A serine sat in the middle of this site, between an aspartate and an exposed isoleucine. In acyl carrier proteins, this conserved serine bears the phosphopantetheine arm that holds growing fatty acids. Our target was the acyl carrier protein from Aerococcaceae, and our binder was an antibody Fv.

The target sequence was: MPQTQEVFQTVQRLIVERFGLTEDKVTNEMTFEDLGADSIDVFELIMELEDTFSVQFEDSRIEALKNVGDVVTYIDQLTP

The starting design was: VH: QVQLQESGAGLVKPSETLSLTCGVAGGSISSYLWSWIRQPPGKGLEWIGEIFQGRMRIYNPSLKSRVTISVDTSKSQFSLKLSSVTAADTAVYYCARDDLIGRRRVGFAYWGQGTLVTVSS VL: DIQMTQSPSILSASVGDRVTITCRASQSIGTRLAWYQQKPGKAPTLVIYDATSLQSGVPSRFSGTESGTEFTLTISSLQPDDFATYYCQQHGFFYVTFGQGTKLEIK

A model of the two together, with the target as the first chain:
Amino acid sequence: MPQTQEVFQTVQRLIVERFGLTEDKVTNEMTFEDLGADSIDVFELIMELEDTFSVQFEDSRIEALKNVGDVVTYIDQLTP
Amino acid sequence: QVQLQESGAGLVKPSETLSLTCGVAGGSISSYLWSWIRQPPGKGLEWIGEIFQGRMRIYNPSLKSRVTISVDTSKSQFSLKLSSVTAADTAVYYCARDDLIGRRRVGFAYWGQGTLVTVSS
Amino acid sequence: DIQMTQSPSILSASVGDRVTITCRASQSIGTRLAWYQQKPGKAPTLVIYDATSLQSGVPSRFSGTESGTEFTLTISSLQPDDFATYYCQQHGFFYVTFGQGTKLEIK
Repeated sequence: MPQTQEVFQTVQRLIVERFGLTEDKVTNEMTFEDLGADSIDVFELIMELEDTFSVQFEDSRIEALKNVGDVVTYIDQLTP
Repeated sequence: QVQLQESGAGLVKPSETLSLTCGVAGGSISSYLWSWIRQPPGKGLEWIGEIFQGRMRIYNPSLKSRVTISVDTSKSQFSLKLSSVTAADTAVYYCARDDLIGRRRVGFAYWGQGTLVTVSS
Repeated sequence: DIQMTQSPSILSASVGDRVTITCRASQSIGTRLAWYQQKPGKAPTLVIYDATSLQSGVPSRFSGTESGTEFTLTISSLQPDDFATYYCQQHGFFYVTFGQGTKLEIK
């Protein structure tokens, strides 16, 4: 899906920049525990994603986001 | 200098809603991470939940179905509501600010003095 | 969910003793651990953050260590003011949990 792949690539780039990884390490299955991310890391990434995609994440959905794929899927749901 | 003060009813009837407010002086409620923590008499500390930068809320999974944390930035306050209380919810309730150094979470450097809430008929 | 196992529950010691309190995390949390001191009727106070960093105003006899998932709080020479209950606290991922507490009592 062109939009989903574009979303993934953007999320991947921001994770690479924030956590100092290589692109090939960032997969849909990668969890925030795999990144060594705490809640602040996740909140700040979410805020950056909100700005990038011009969306607002629902508070109640944040703790259900377990991995990169969950984030990509949720952004797809929020974007027209 | 940041100061936190809990306020609210000290006695709540079973099945009703516990409601507390934390007044924040000397800082912006829209910044930092703000938490509610409780301690039953003679027992340990239990984190209830947090609100990050006035927006993002995370709750203790064991309490999540009963907890609401809200912010009123105009009054520099954040609040706790805990519904359907029982005697097990009797505790000293604290509000606290979790500090950041850069982007790293430090811990609760600022606490209110605590307020006892008793759940009793 | 990350659980913290704190030991011992009660520690009896004398002024001048070296004491160590341990917390073990159920999974890796890096250095995302804090230690608190609490005296009866008072709110907890932050002693150690980031596993090993001493909070401002805390005496240098307090120190923290980290090794894998094991964390310690050490008081090198116990003073009368140090008799209190101590809690560790993790913030490794979303949920915050505290250890069960260690009551440090005078022998």

Numbering ran sequentially along each chain, with no antibody scheme. I will always mark binder residues VH or VL, so unmarked residues belong to the target. The structures and binding effects were all computed rather than measured, and they could be mistaken.

Beside that serine, S39, lay a hydrophobic patch that included I40, V42, F43 and M47, bordered by acidic residues. At the start, VH covered much of the patch, while VL reached E33, D38, V42 and E63. Each variant was built on the best design so far, which I will call the reference, and compared with it.

Predicted affinity after VH F52→Y / VL G92→S stood above that of the starting design. The VH phenylalanine had rested against I40 and F43. Tyrosine kept both, reached E44 and M47, and hydrogen-bonded to E44, a natural role for a hydroxyl at the edge of a hydrophobic patch. The VL serine only grazed A37, although neighbouring VL F93 gained a backbone-to-backbone hydrogen bond with S39. Either mutation could have been responsible, and both were carried forward.

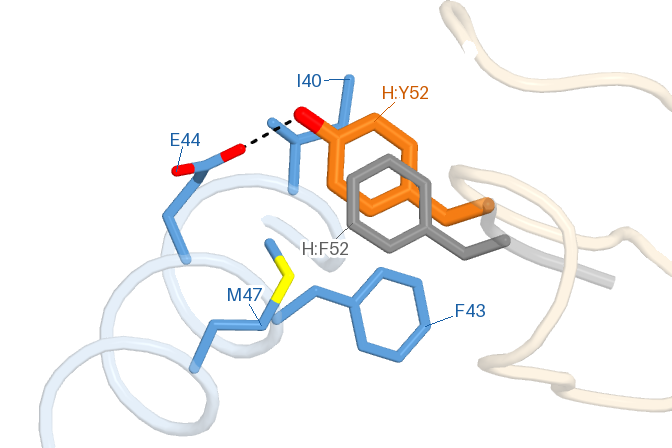
VH F52→Y is shown with the old side chain in gray, the new one in orange, and target I40, F43, E44 and M47 in blue. Dashes in these pictures mark polar contacts in a single prediction; the text goes by what most predictions agree on, which may be fewer bonds.

With VH Y52→K, the binder was predicted to hold the target far less avidly. No reliable bound arrangement emerged, so there were no new contacts to inspect. Lysine might have seemed a good partner for E44, but presumably it could not replace a ring lying across I40, F43 and M47. The tyrosine stayed.

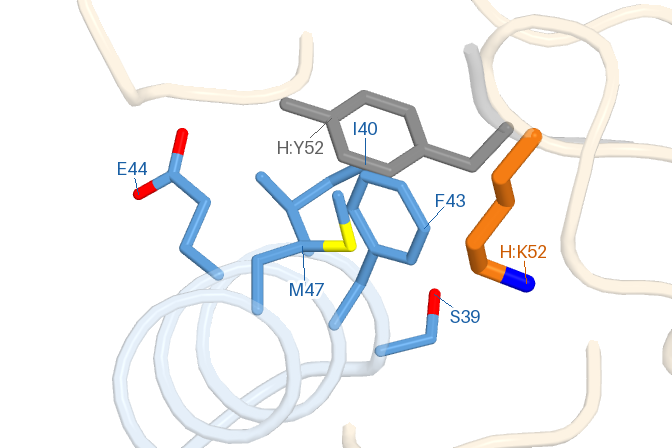
VH Y52→K is shown with target S39, I40, F43, E44 and M47.

VL R32→N was, by the prediction, probably a neutral change. Arginine had formed salt bridges with D38 and D41 and a hydrogen bond to the G36 backbone, whereas asparagine merely brushed G36. The contacts did not explain why that loss cost so little. The reference kept its arginine.

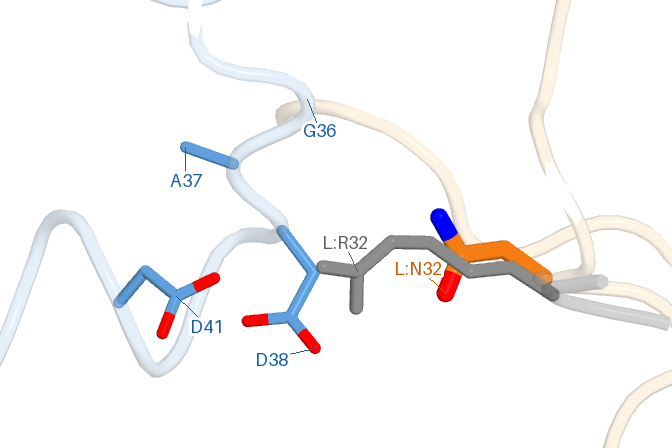
VL R32→N appears beside target G36, A37, D38 and D41.

Introducing VH M56→G decreased the computed affinity. Methionine had laid its flexible, nonpolar side chain against F43, I46 and M47, and glycine left only a faint contact with F43. That probably uncovered part of the hydrophobic patch, and it may also have loosened the loop. The mutation was dropped.

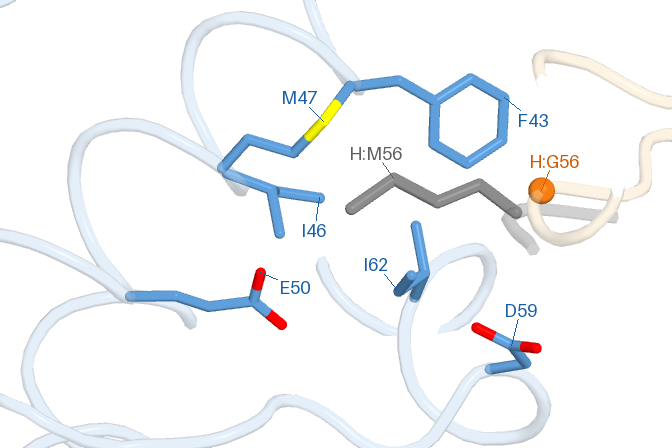
VH M56→G is drawn with target residues including F43, I46 and M47.

For VH R105→G / VL Y95→F, the predicted verdict was a setback. The arginine had lain along D38 and I40 and hydrogen-bonded to S39, while glycine offered just a backbone hydrogen bond to D38. The VL phenylalanine still leaned on E63, as the tyrosine had. VL F94 gained F43, but both it and VH E50 lost their contacts with S39. A poorer fit around that serine was a plausible cause, although the mutations could not be judged separately. Neither was kept.

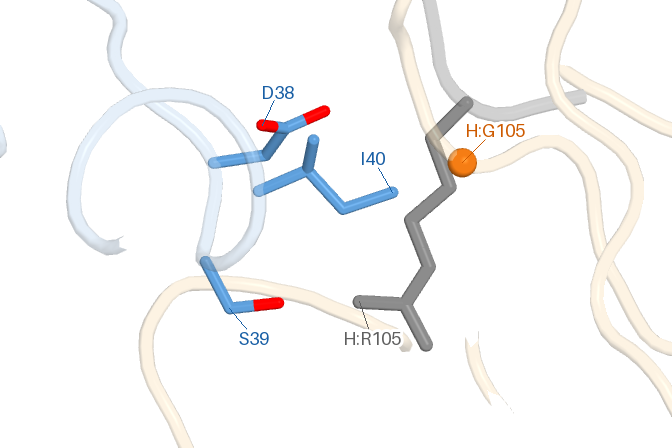
VH R105→G is shown beside target D38, S39 and I40.

With VH R55→N, modelled binding deteriorated versus the reference. The arginine's salt bridge to target E50 disappeared, the asparagine scarcely reached D59, and VH Y52 lost contact with M47. A short, neutral side chain seemed ill suited to this acidic edge, and the reference was unchanged.

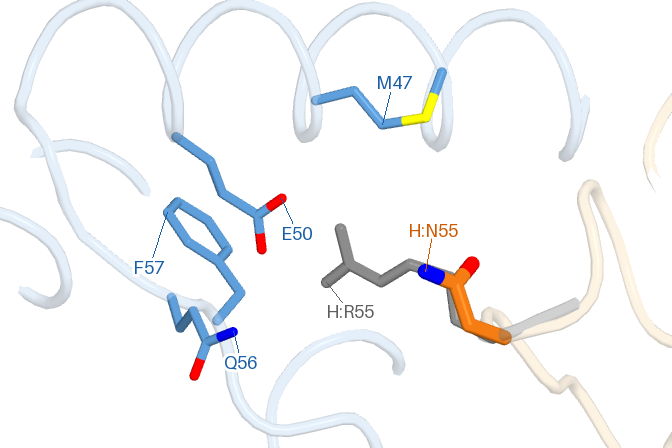
VH R55→N appears with target M47, E50, Q56 and F57.

Computed affinity after VH L33→Y stood below that of the reference. Leucine had simply sat against I40. Tyrosine kept that contact, added F43 and hydrogen-bonded to S39, and VH R55 and VL F94 also found new partners. However, VH E50 lost its hydrogen bond to S39, VH R105 left I40, and VL R32 lost its salt bridge to D38. The larger ring may have won its contacts by displacing its neighbours, and leucine was retained.

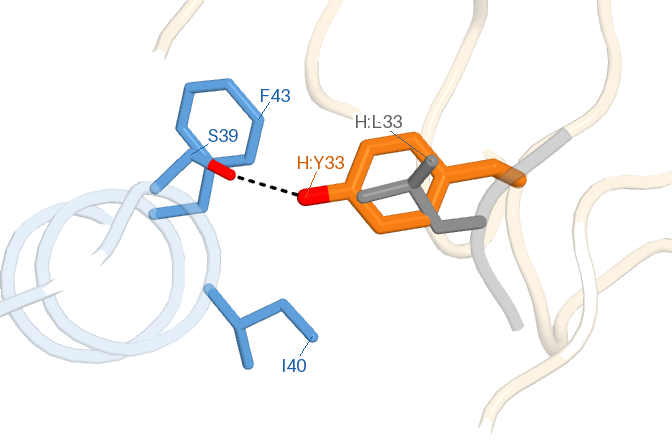
VH L33→Y is drawn against target S39, I40 and F43.

With VH R55→N / VH R105→Y, the binder was expected to bind far less avidly, and its position on the target could not be modelled with confidence. The arginines had supplied the bridge to target E50 and the contacts with D38, S39 and I40. Since VH R55→N alone had cost less, the tyrosine probably added to the damage. Both mutations were set aside.

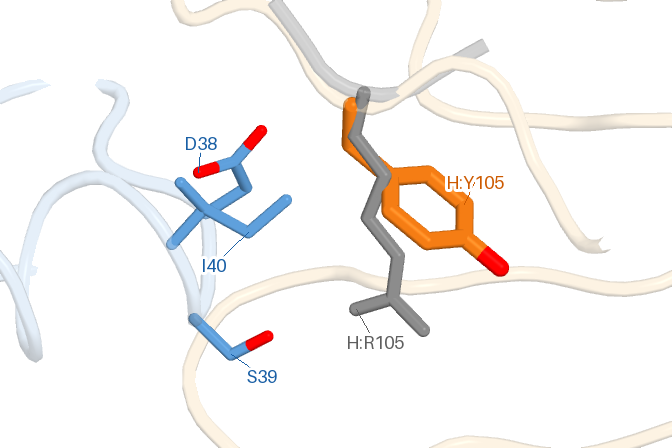
VH R105→Y is shown with target D38, S39 and I40.

VL F94→L came out of the calculation as probably a better binder. Phenylalanine had contacted S39, V42, I62 and E63, and leucine kept all but I62. Meanwhile VL F93 settled against V42, and VH K64 against E63. A smaller side chain that was still hydrophobic may have let its neighbours sit closer. This variant became the reference.

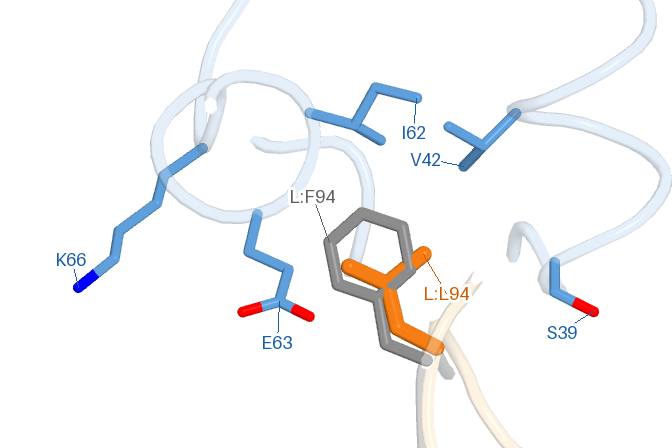
VL F94→L appears among target S39, V42, I62, E63 and K66.

Introducing VH L33→W / VL Y95→V sharply decreased the predicted affinity and left no trustworthy model of the complex. The leucine had touched I40, and the tyrosine had lain against E63 and hydrogen-bonded to it. Tryptophan may have crowded the centre, as suspected for VH L33→Y, while a valine side chain could not supply that hydrogen bond. Their shares of the loss were unknown, and neither went forward.

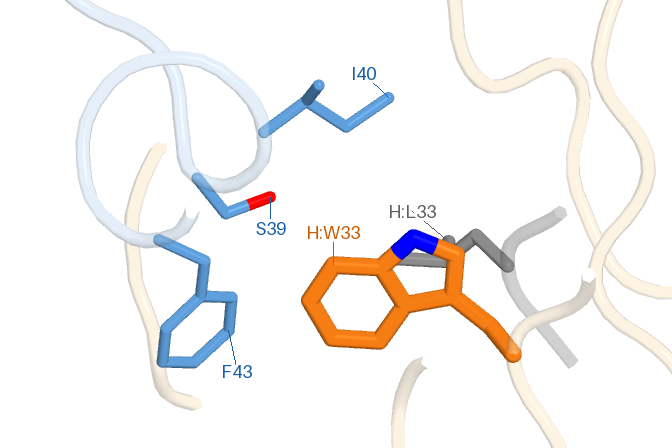
VH L33→W is shown next to target S39, I40 and F43.

For VH R55→K, the prediction amounted to a neutral change. Lysine preserved the salt bridge that arginine had made with target E50. Taken with the asparagine result, this suggested that the position needed a positive charge on a long side chain, and that either basic residue would do. Arginine remained in the reference.

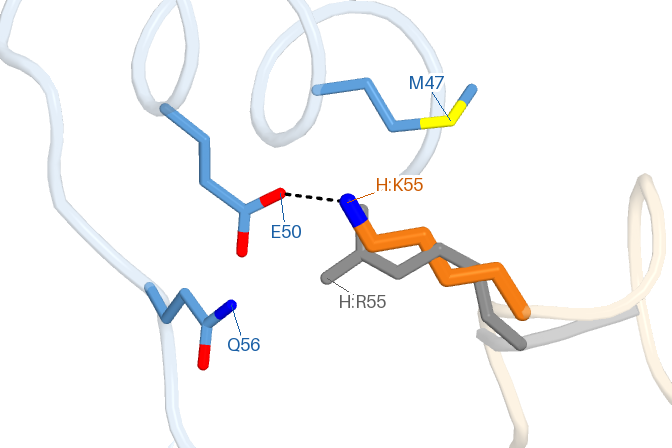
VH R55→K is drawn with target M47, E50 and Q56.

With VL S92→L, modelled binding improved over the reference. Where serine had hardly met A37, leucine lay against E33 and G36. Around it, VL Q27 gained a hydrogen bond to E33, VL F93 reached K66, and VL L94 picked up I62. Even an acidic surface offers nonpolar atoms to rest on, and leucine probably filled space that serine had left open. It was carried forward.

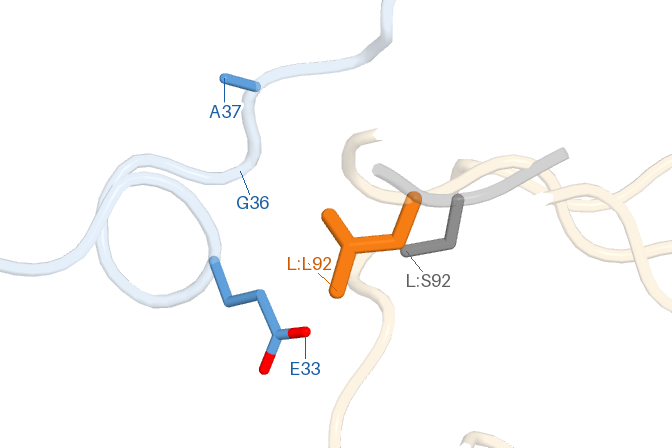
VL S92→L appears beside target E33, G36 and A37.

Expected affinity after VH R103→T stood level with that of the reference. The arginine had pressed against R18, placing like charges close together, and threonine only skimmed R18 and D41. Relief from repulsion may have been offset by the loss of packing. The mutation was not adopted.

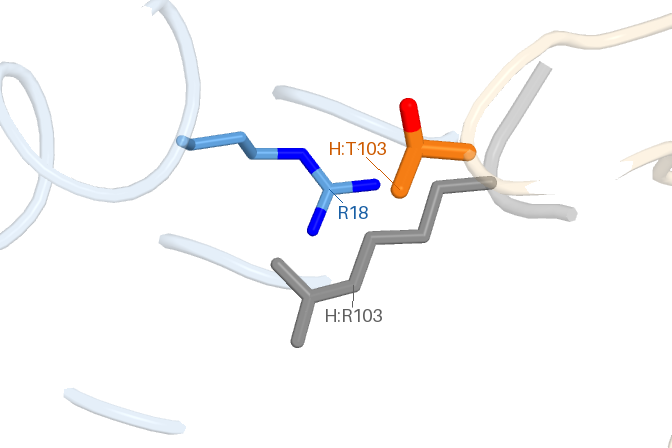
VH R103→T is shown with target R18.

With VH M56→G / VL F93→G, the prediction was that the binder might well bind less avidly. Methionine's cover over F43, I46 and M47 again shrank to a light touch on F43. The VL glycine kept the backbone hydrogen bonds to A37 and S39 but lost the ring's contacts with F32, E33, V42 and K66. Nearby, VL L94 and VL Y95 lost contacts, while VH I58 and VH Y59 gained them at E63. Because VH M56→G had already been unfavourable alone, the cost of removing the ring stayed uncertain. Both original residues were retained.

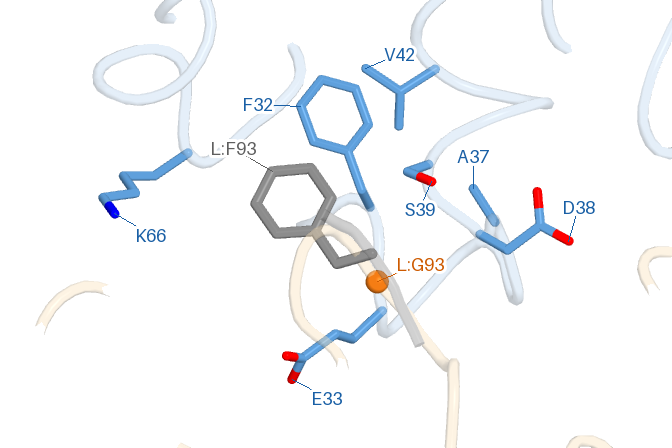
VL F93→G is drawn with target residues including F32, E33, A37, S39, V42 and K66.

VL G30→K / VL Q55→Y was, as modelled, probably a better binder. The glycine had made no lasting contact, whereas lysine lay against D34 and G36, bringing positive charge to an acidic stretch. VL position 55 had no steady contact before or after. Elsewhere, VH R104 gained a salt bridge to D41 and a hydrogen bond to the G36 backbone, and the VH R103 backbone bonded to R18, while VL R32 gave up D41 and VH R105 gave up I40. Lysine offered the more visible explanation, but it was never tested alone. Both mutations entered the reference.

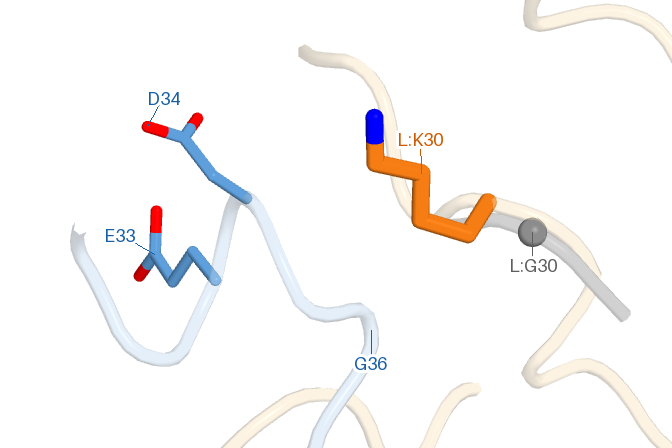
VL G30→K appears with target E33, D34 and G36.

Introducing VH R57→K / VH R104→Y left the computed affinity essentially unchanged. The arginines' salt bridges, to D59 and D41 respectively, gave way to glancing contacts, and the hydrogen bond from VH R104 to G36 went too. But VL R32 recovered its bridge to D41, VH R105 returned to I40, and VH K64 closed in on E63. Those neighbours may have made up the difference. The reference stayed as it was.

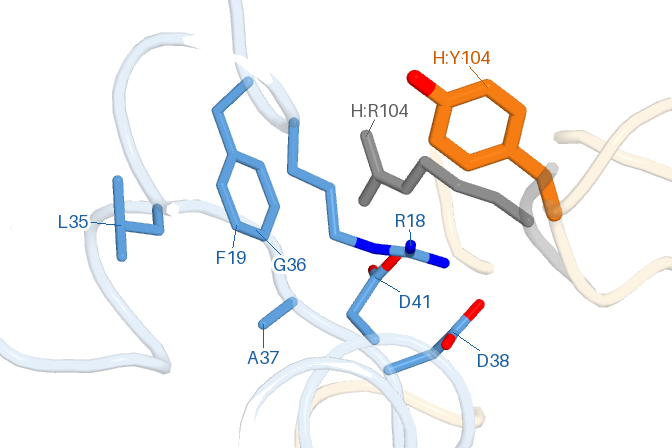
VH R104→Y is shown with target residues including R18, G36, D38 and D41.

For VL L92→N / VL Y95→N, the predicted result was a setback. At VL position 92, packing against E33 and G36 was exchanged for a hydrogen bond to the E33 backbone. At VL position 95, asparagine lost the tyrosine's hold on E63 altogether. VH R105 regained I40 and VL K30 bonded to the D34 backbone, but these gains apparently did not replace what the larger side chains had provided. Neither mutation was kept.

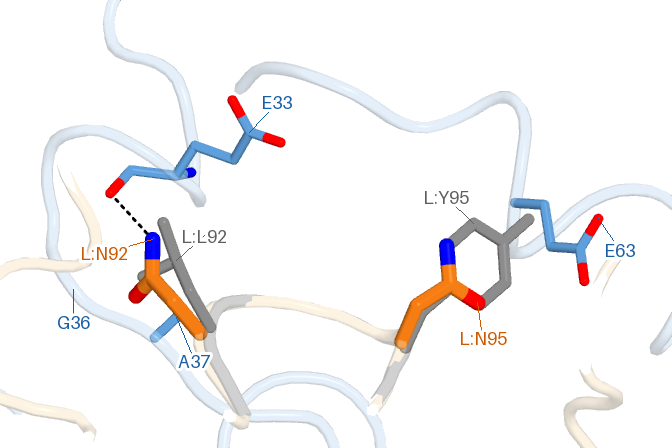
VL L92→N / VL Y95→N is drawn with target E33, G36, A37 and E63.

The best design overall therefore carried VH F52→Y / VL G30→K / VL Q55→Y / VL G92→L / VL F94→L, with VL position 92 having passed through serine on the way. It was predicted to bind far better than the start, and its interface was modelled with confidence.

Its sequence was: VH: QVQLQESGAGLVKPSETLSLTCGVAGGSISSYLWSWIRQPPGKGLEWIGEIYQGRMRIYNPSLKSRVTISVDTSKSQFSLKLSSVTAADTAVYYCARDDLIGRRRVGFAYWGQGTLVTVSS VL: DIQMTQSPSILSASVGDRVTITCRASQSIKTRLAWYQQKPGKAPTLVIYDATSLYSGVPSRFSGTESGTEFTLTISSLQPDDFATYYCQQHLFLYVTFGQGTKLEIK

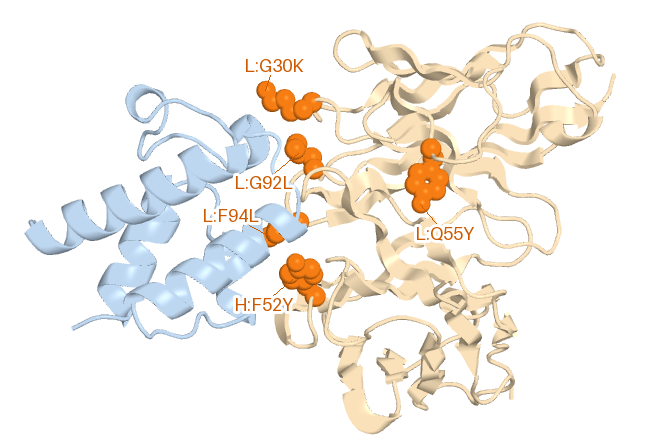
The whole final complex is shown with the target in pale blue, the binder in pale orange, and the side chains that differ from the start as orange spheres.

So what did this target want from a binder? The predictions favoured well-fitted hydrophobic cover over I40, F43, I46 and M47. That meant a compact leucine at VH 33, methionine at VH 56, and an aromatic ring at VH 52, where tyrosine could also bond to E44. On the other side, they favoured leucine at VL 92, against E33 and G36, and at VL 94, against V42 and I62. VL F93, VL Y95 and VH R105 looked worth keeping for their contacts around S39 and E63, though they were only ever changed alongside another mutation.

Around the acidic border, the predictions favoured a long, basic side chain at VH 55, facing target E50, and possibly lysine at VL 30, near D34. Other charges appeared to matter less, since the arginines at VL 32, VH 57, VH 103 and VH 104 could be replaced with little change in predicted binding. The things to avoid were a charge in place of the ring at VH 52, bulky aromatics at VH 33, a short neutral residue at VH 55, and glycine or small polar residues where a larger side chain had covered the target.